The target is a type III secretion protein from Thalassomonas, possibly a single domain of it.

Target sequence: MSTFNTEAITNSMGKLFEEKDAKVRETSELDLTDTGNLLKFQQAIGEWGNATSLASTTMKSLSDAVSGVIQKM

Starting minibinder sequence: MDAKEQVKSLAKDFEKILDKQGDRLIDFIKKIIKKRNDDDDDDDDDDDKKTIKILKSAKKKLEKKKKEQKKEFKALIE

Structure prediction before any mutation:
Amino acid sequence: MSTFNTEAITNSMGKLFEEKDAKVRETSELDLTDTGNLLKFQQAIGEWGNATSLASTTMKSLSDAVSGVIQKM
Amino acid sequence: MDAKEQVKSLAKDFEKILDKQGDRLIDFIKKIIKKRNDDDDDDDDDDDKKTIKILKSAKKKLEKKKKEQKKEFKALIE
Repeated sequence: MSTFNTEAITNSMGKLFEEKDAKVRETSELDLTDTGNLLKFQQAIGEWGNATSLASTTMKSLSDAVSGVIQKM
Repeated sequence: MDAKEQVKSLAKDFEKILDKQGDRLIDFIKKIIKKRNDDDDDDDDDDDKKTIKILKSAKKKLEKKKKEQKKEFKALIE
């Protein structure tokens, strides 16, 4: 029987969060009065938010698939 | 463990990761803000005041996003 590889999924998402977290931290220490650096910082914030949304969207999709909502043809 | 329980377990793991990593990031930003406040000469450093404003806005956005996503994971755990 096939089941989800939850450990692999968790590790992949955790790594993504760490990468985006690191980028926010790096850009937060730049001179944010510089327009280019401010843009980088804002982009890093957005990417962190996108990563969390990807995780929740993926879980909702899996939940729907398991419940049969998406399996309808 | 069935597929429904696997999804709940995964959502629980992600809720835990988000909570821990999100809090660490927010706390890091708080420390940067505090460091600049402690070093700030009120009269002469408009760049530090602007930077603090930017960081406070970012902290607020991170807190809001963390709270929103945490609710989403909790709903999947039930």

All structures and binding outcomes here are predicted by computation, not measured.

I'm tempted to drop the binder variant Ala3Arg/Lys66Arg. Would that mean missing a better binder?

No, predicted binding declines, so the starting design remains the parent, the best design so far. Arg3 rests on target Val66 just as alanine does, while position 66 gives up a faint touch on target Trp48. The hydrogen bond to target Ser56 also passes from binder Gln69 to Glu72. None of this clearly explains the decline.

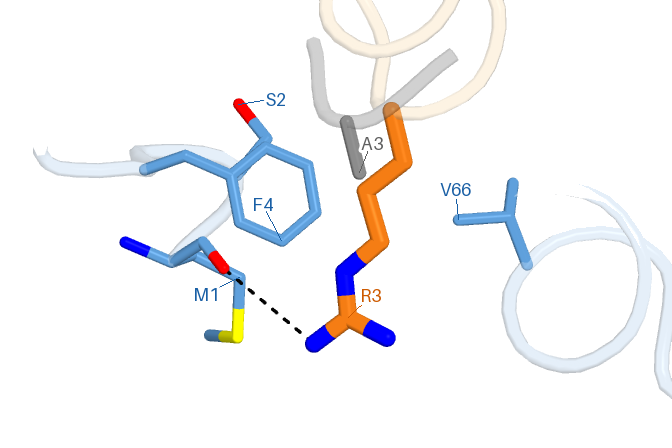
Ala3Arg near target Phe4 and Val66, with the old side chain gray, the new one orange and target residues blue. Only one of the repeated predictions is pictured each time, with dashes for its possible hydrogen bonds; the description keeps to bonds found in a majority of the models.

Can you tell me whether Phe14Ile/Leu62Ile damages the interface?

No, it is predicted to improve binding, and this variant becomes the parent. Binder Phe14 touches target Ile9, Thr10, Met13, Ala55 and Met59; isoleucine keeps only the methionines and adds Phe17. Binder position 62 keeps target Trp48 but leaves Ile45. A compact branched side chain may fit better between the methionines, though either mutation could be responsible.

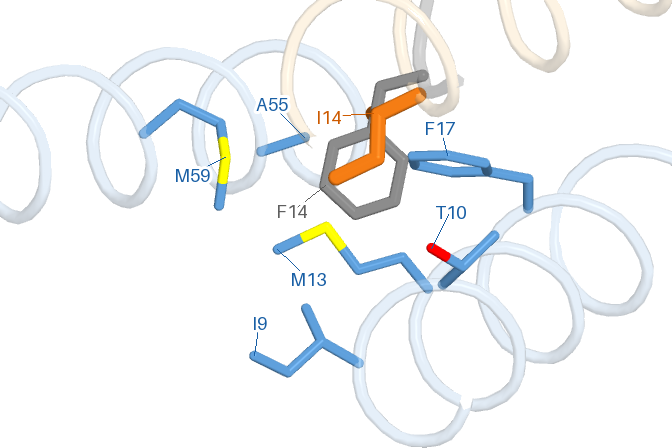
Phe14Ile among target Ile9, Thr10, Met13, Phe17, Ala55 and Met59.

Plainly, does Asp48Asn/Lys66Thr help or harm binding?

Neither, really: predicted binding is about the same, and the parent stays. Binder position 48 has no lasting contact with either side chain, and Thr66 only grazes target Trp48, as lysine does. Both positions seem peripheral.

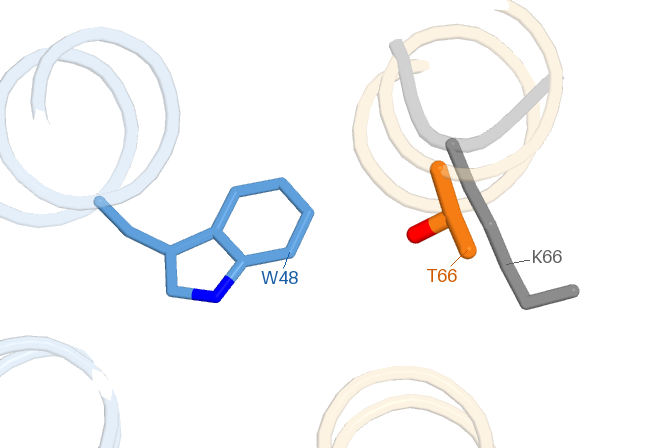
Lys66Thr beside target Trp48.

Would dropping Leu10Asn/Leu18Trp/Gln69His mean missing a better binder?

No, drop it; predicted binding falls sharply. Asn10 loses leucine's contact with target Ile9 and hydrogen-bonds to target Thr10. Trp18 adds a hydrogen bond to target Thr52, and His69 bonds to target Ser53 in place of Ser56. The new bonds may not repay the cost of putting a polar amide in a hydrophobic patch, although the bulky tryptophan or the histidine could also contribute.

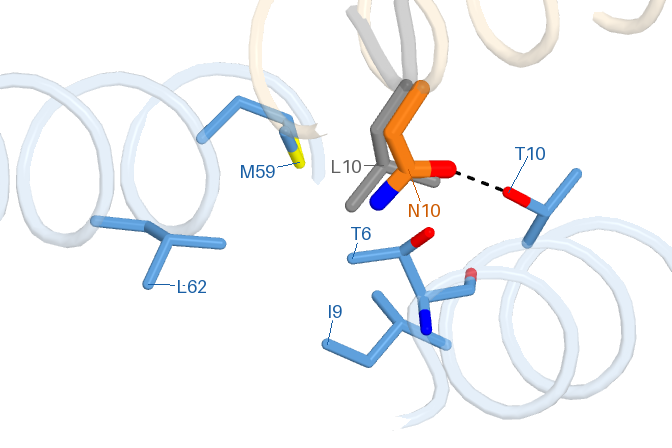
Leu10Asn among target Thr6, Ile9, Thr10, Met59 and Leu62.

Does Asp47Lys/Gln69Asn/Phe73Leu damage the interface?

No, binding is expected to hold, though the variant is not carried forward. Lys47 stays on target Thr33 and, with its charge reversed, forms a salt bridge to target Asp31. Asn69 hydrogen-bonds to target Thr52 instead of Ser56, and Leu73 trades target Ala55 for Met59. These changes may each be small, or they may cancel.

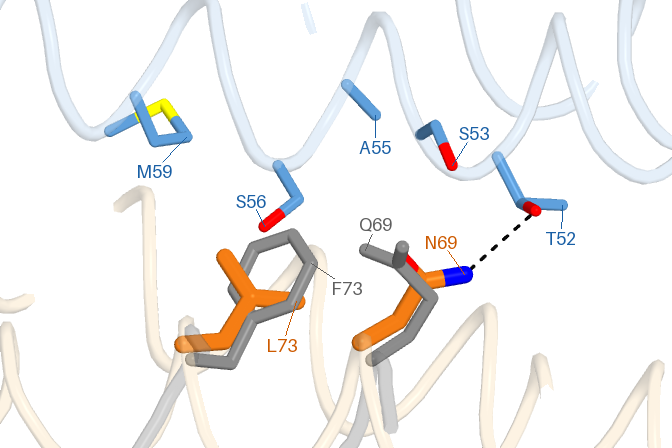
Gln69Asn and Phe73Leu along target Thr52, Ser53, Ala55, Ser56 and Met59.

Is Ile17Gln/Ile32Leu a help or a harm?

Neither, by prediction, so the parent is unchanged. Gln17 lies against target Phe17 as isoleucine does, suggesting that this spot tolerates a polar tip. Leu32 settles onto target Ser28, which isoleucine only brushes, without evident benefit.

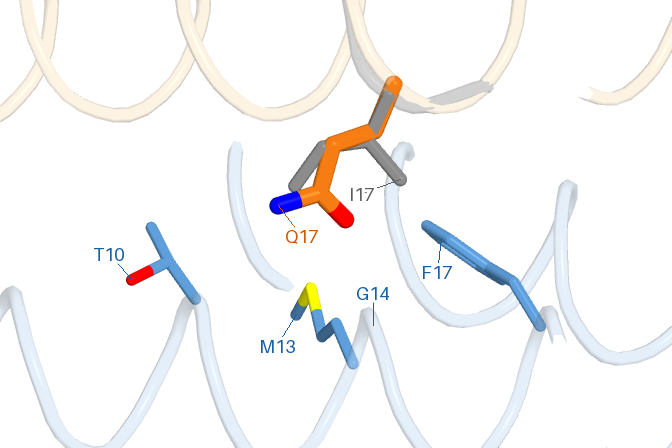
Ile17Gln near target Thr10, Met13, Gly14 and Phe17.

If I leave out Leu10Tyr/Arg24Gln/Leu25Gln, do I miss a better binder?

No, modelled binding is far weaker. Tyr10 keeps target Met59 but loses Thr6 and Ile9, and Gln24 forfeits arginine's salt bridge to target Glu18. Gln25 stays on target Val24 and Trp48 and adds a hydrogen bond to Asp21. A poorly fitting ring, a missing charge pair and a polar group amid hydrophobic neighbours are all plausible causes.

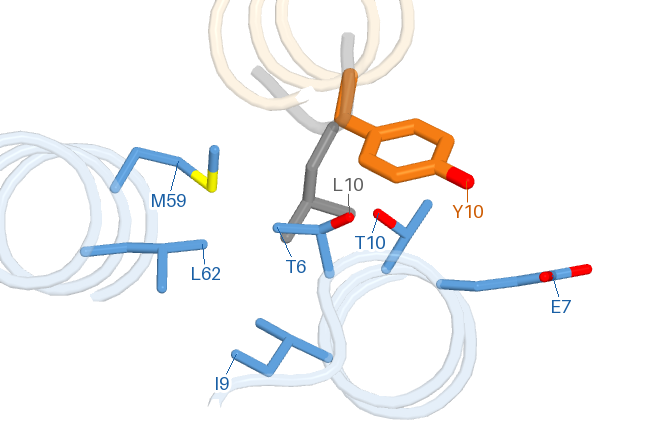
Leu10Tyr with target Thr6, Ile9, Thr10, Met59 and Leu62.

Would Lys65Ala/Gln69Trp damage the interface?

Yes, predicted binding suffers badly. Binder Lys65 lies along target Trp48 and Gly49 and hydrogen-bonds to Ser53, whereas alanine reaches only Trp48. Trp69 keeps target Thr52 but loses glutamine's bond to Ser56. This stretch of small, mostly polar target residues may suit flexible polar partners better than a methyl group and a large ring.

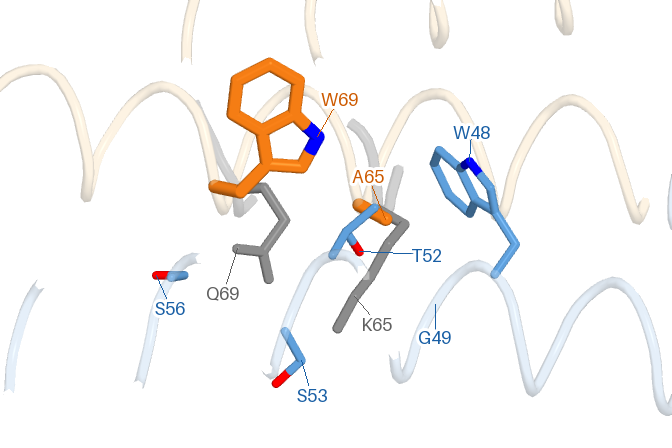
Lys65Ala and Gln69Trp facing target Trp48, Gly49, Thr52, Ser53 and Ser56.

Put simply, does Ala3Leu/Phe28Leu/Ile54Val help or harm?

It harms predicted binding. Leu3 adds target Phe4 to the existing Val66 contact, but Leu28 holds only target Arg25, losing Glu29. Val54 keeps target Leu38 and picks up Gln42 while leaving Leu32 and Phe41. Shrinking two hydrophobic side chains probably costs more than the longer one at position 3 can return.

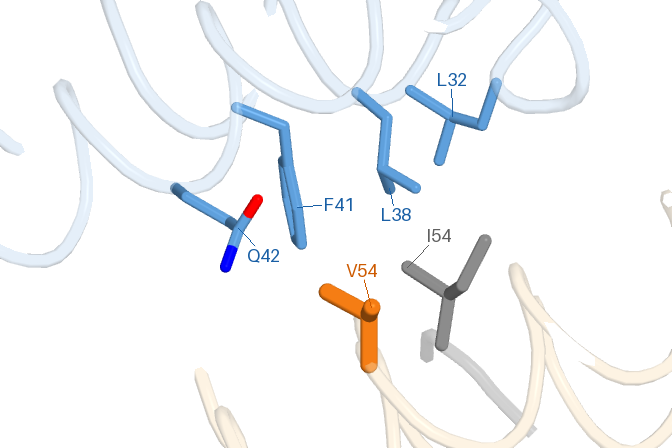
Ile54Val among target Leu32, Leu38, Phe41 and Gln42.

I'm tempted to skip Lys4Val/Lys65Ala. Would I be passing up a better binder?

No, binding is predicted to decline. Val4 sits against target Val66, which lysine only skims, while Ala65 again loses target Gly49 and the bond to Ser53. With no contacts changing elsewhere, the shortened side chain at 65 is a reasonable suspect, though it is not tested alone.

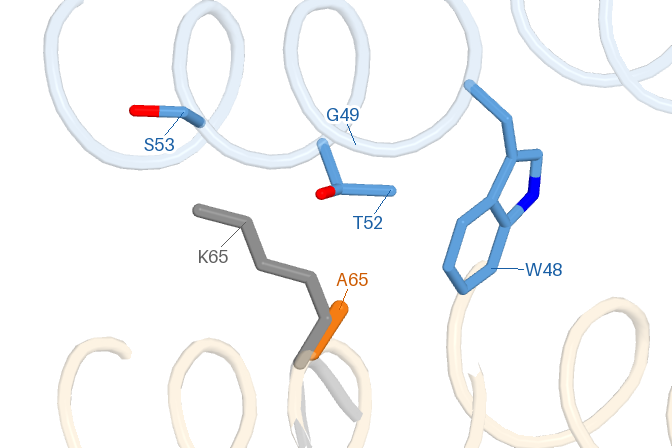
Lys65Ala opposite target Trp48, Gly49, Thr52 and Ser53.

Can you say whether Gln6Met/Leu18Gly/Phe28Ala damages the interface?

Yes, the prediction is far worse, and the variant cannot be placed reliably on the target, so its contacts are unknown. In the parent, Gln6 meets target Phe4, Leu18 meets target Phe17 and Thr52, and Phe28 meets target Arg25 and Glu29. Removing two large side chains probably strips away packing, and glycine may also loosen the helix.

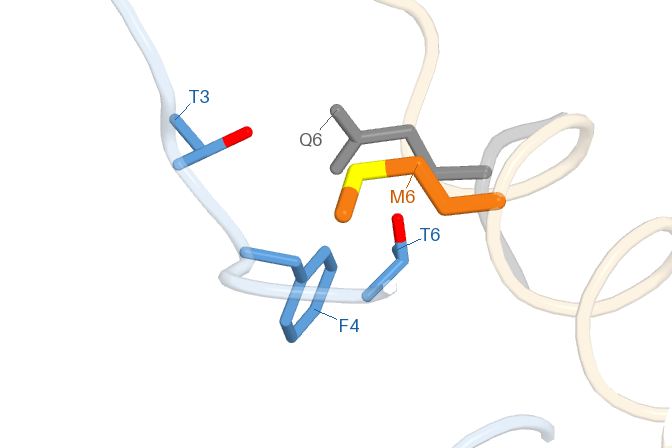
Gln6Met near target Thr3, Phe4 and Thr6, with the variant overlaid on the parent's pose.

Does Ala3Leu/Leu25Asn/Lys65Leu help binding or harm it?

It harms it, according to the prediction. Leu3 again gains target Phe4. Asn25 hydrogen-bonds to target Asp21 but lets go of Trp48, and Leu65 keeps target Trp48 while losing Gly49 and Ser53. Thinner coverage around that tryptophan may outweigh the gains.

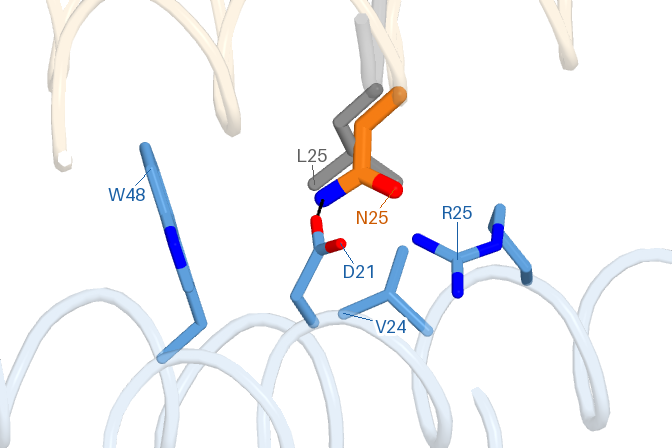
Leu25Asn beside target Asp21, Val24, Arg25 and Trp48.

Would setting aside Ala3Arg/Ala58Met cost me a better binder?

No, computed binding drops steeply. Arg3 adds target Phe4, and Met58 extends beyond target Phe41 to Gln42 and Ile45. Meanwhile, binder Phe28, Asp47 and Ile54 lose target Glu29, Thr33 and Leu32, respectively. Methionine may wedge this end of the interface apart, though Arg3 also appears in an earlier weaker variant.

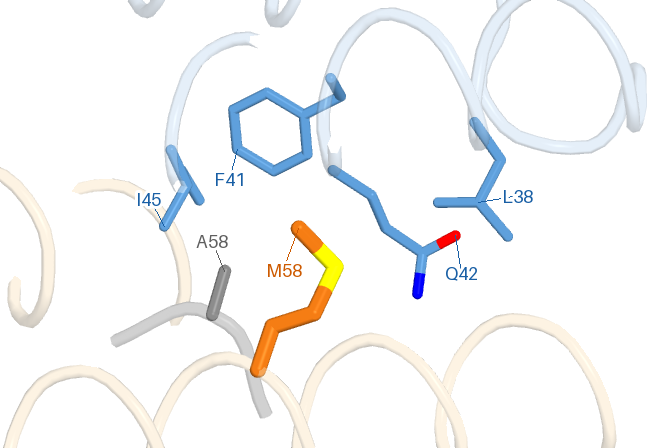
Ala58Met against target Leu38, Phe41, Gln42 and Ile45.

Is the interface damaged by Ala3Gly/Leu25Ala/Lys65Phe?

Yes, binding is expected to suffer greatly. Gly3 scarcely reaches target Val66, and Ala25 loses both target Val24 and Trp48. Phe65 covers target Trp48 and Gly49 but cannot make lysine's bond to Ser53. Lost hydrophobic packing at binder position 25 is a likely contributor, though the other mutations may share the blame.

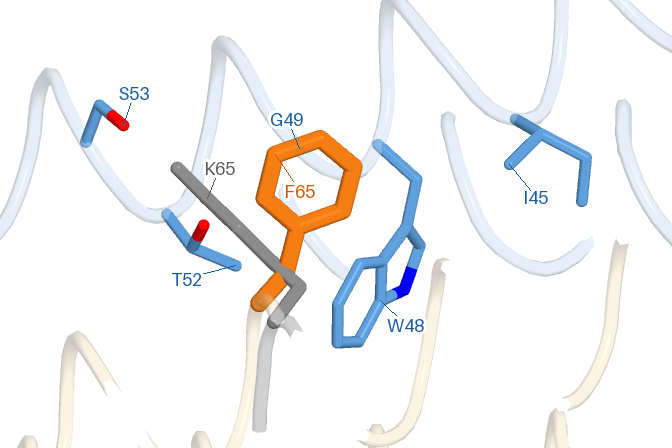
Lys65Phe near target Ile45, Trp48, Gly49, Thr52 and Ser53.

In plain terms, does Gln21Thr/Ile54Val help or harm?

It harms modelled binding. Binder Gln21 rests on target Phe17 and Asp21, which the shorter threonine hardly reaches. Val54 keeps target Leu38 and Phe41 but once more misses Leu32, suggesting that isoleucine's extra carbon helps span this hydrophobic cluster.

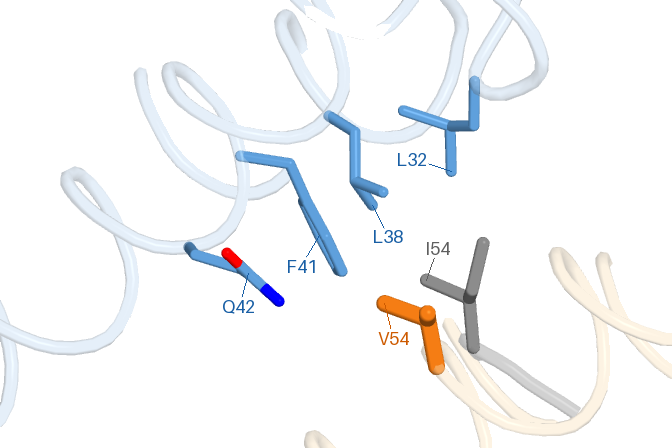
Ile54Val facing target Leu32, Leu38, Phe41 and Gln42.

If I drop Ala3Leu/Asp47Lys/Gln69Arg, do I miss a better binder?

Yes, keep it; it is predicted to bind better and becomes the parent. Leu3 spreads from target Val66 onto Thr3 and Phe4, and Lys47 again pairs with target Asp31. Arg69 lies across target Thr52 and Ser53, leaving the Ser56 hydrogen bond to binder Glu72. Binder Lys65 loses its bond to target Ser53, so that bond appears dispensable. Leu3 and Lys47 each appear earlier in variants that bring no gain, so the benefit may come from Arg69 or from the combination.

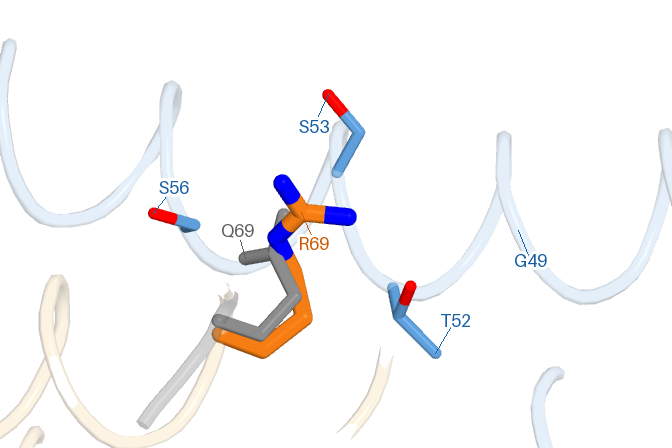
Gln69Arg over target Gly49, Thr52, Ser53 and Ser56.

Can you tell me whether Lys66Thr/Arg69Thr damages the interface?

Yes, predicted binding suffers, and the parent stays. Thr69 only grazes target Thr52 and loses Ser53, while position 66 remains at the fringe of target Trp48. Since Lys66Thr is tolerated in an earlier variant, losing arginine's reach is the likelier cause.

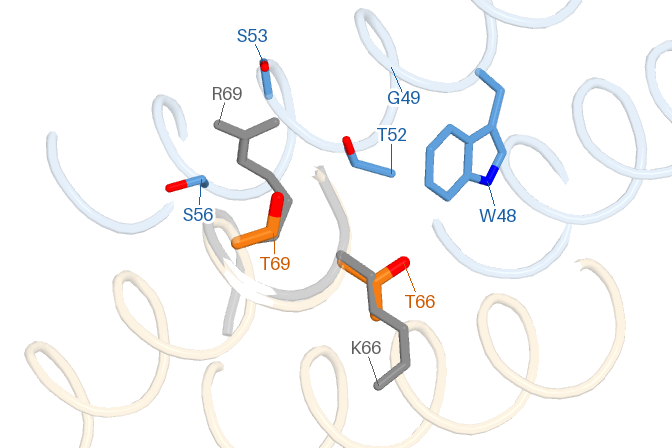
Lys66Thr and Arg69Thr near target Trp48, Gly49, Thr52, Ser53 and Ser56.

Which design comes out best overall?

It is the starting design with Ala3Leu/Phe14Ile/Asp47Lys/Leu62Ile/Gln69Arg, which has a confidently modelled interface and is predicted to bind better than the start.

Final sequence: MDLKEQVKSLAKDIEKILDKQGDRLIDFIKKIIKKRNDDDDDDDDDKDKKTIKILKSAKKKIEKKKKERKKEFKALIE

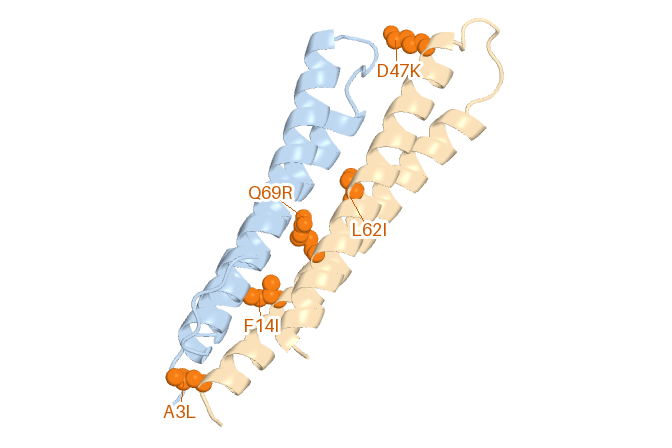
The final complex, with the target pale blue, the binder pale orange and the mutated side chains as orange spheres.

What does this target want from a binder?

The predictions favor a closely fitted hydrophobic face across both binder helices, though mutations come in groups and single-position preferences are inferred. On the first helix, that means Leu10 against target Ile9 and Met59, Ile14 against target Met13 and Phe17, Leu18 on target Phe17, Leu25 on target Val24 and Trp48, and Phe28 across target Arg25 and Glu29. On the second, Ile54 spans target Leu32, Leu38 and Phe41, a small Ala58 sits on target Phe41, and Ile62 meets target Ile45 and Trp48.

Long, positively charged side chains are favored at binder positions 65 and 69, along the target surface from Trp48 to Ser53. Leu3 on target Phe4 and Lys47 opposite target Asp31 are compatible additions at the ends. The predictions argue against shrinking the hydrophobic anchors, replacing Leu10 or Leu25 with polar residues even for a new hydrogen bond, enlarging Ala58, or putting glycine into the first helix.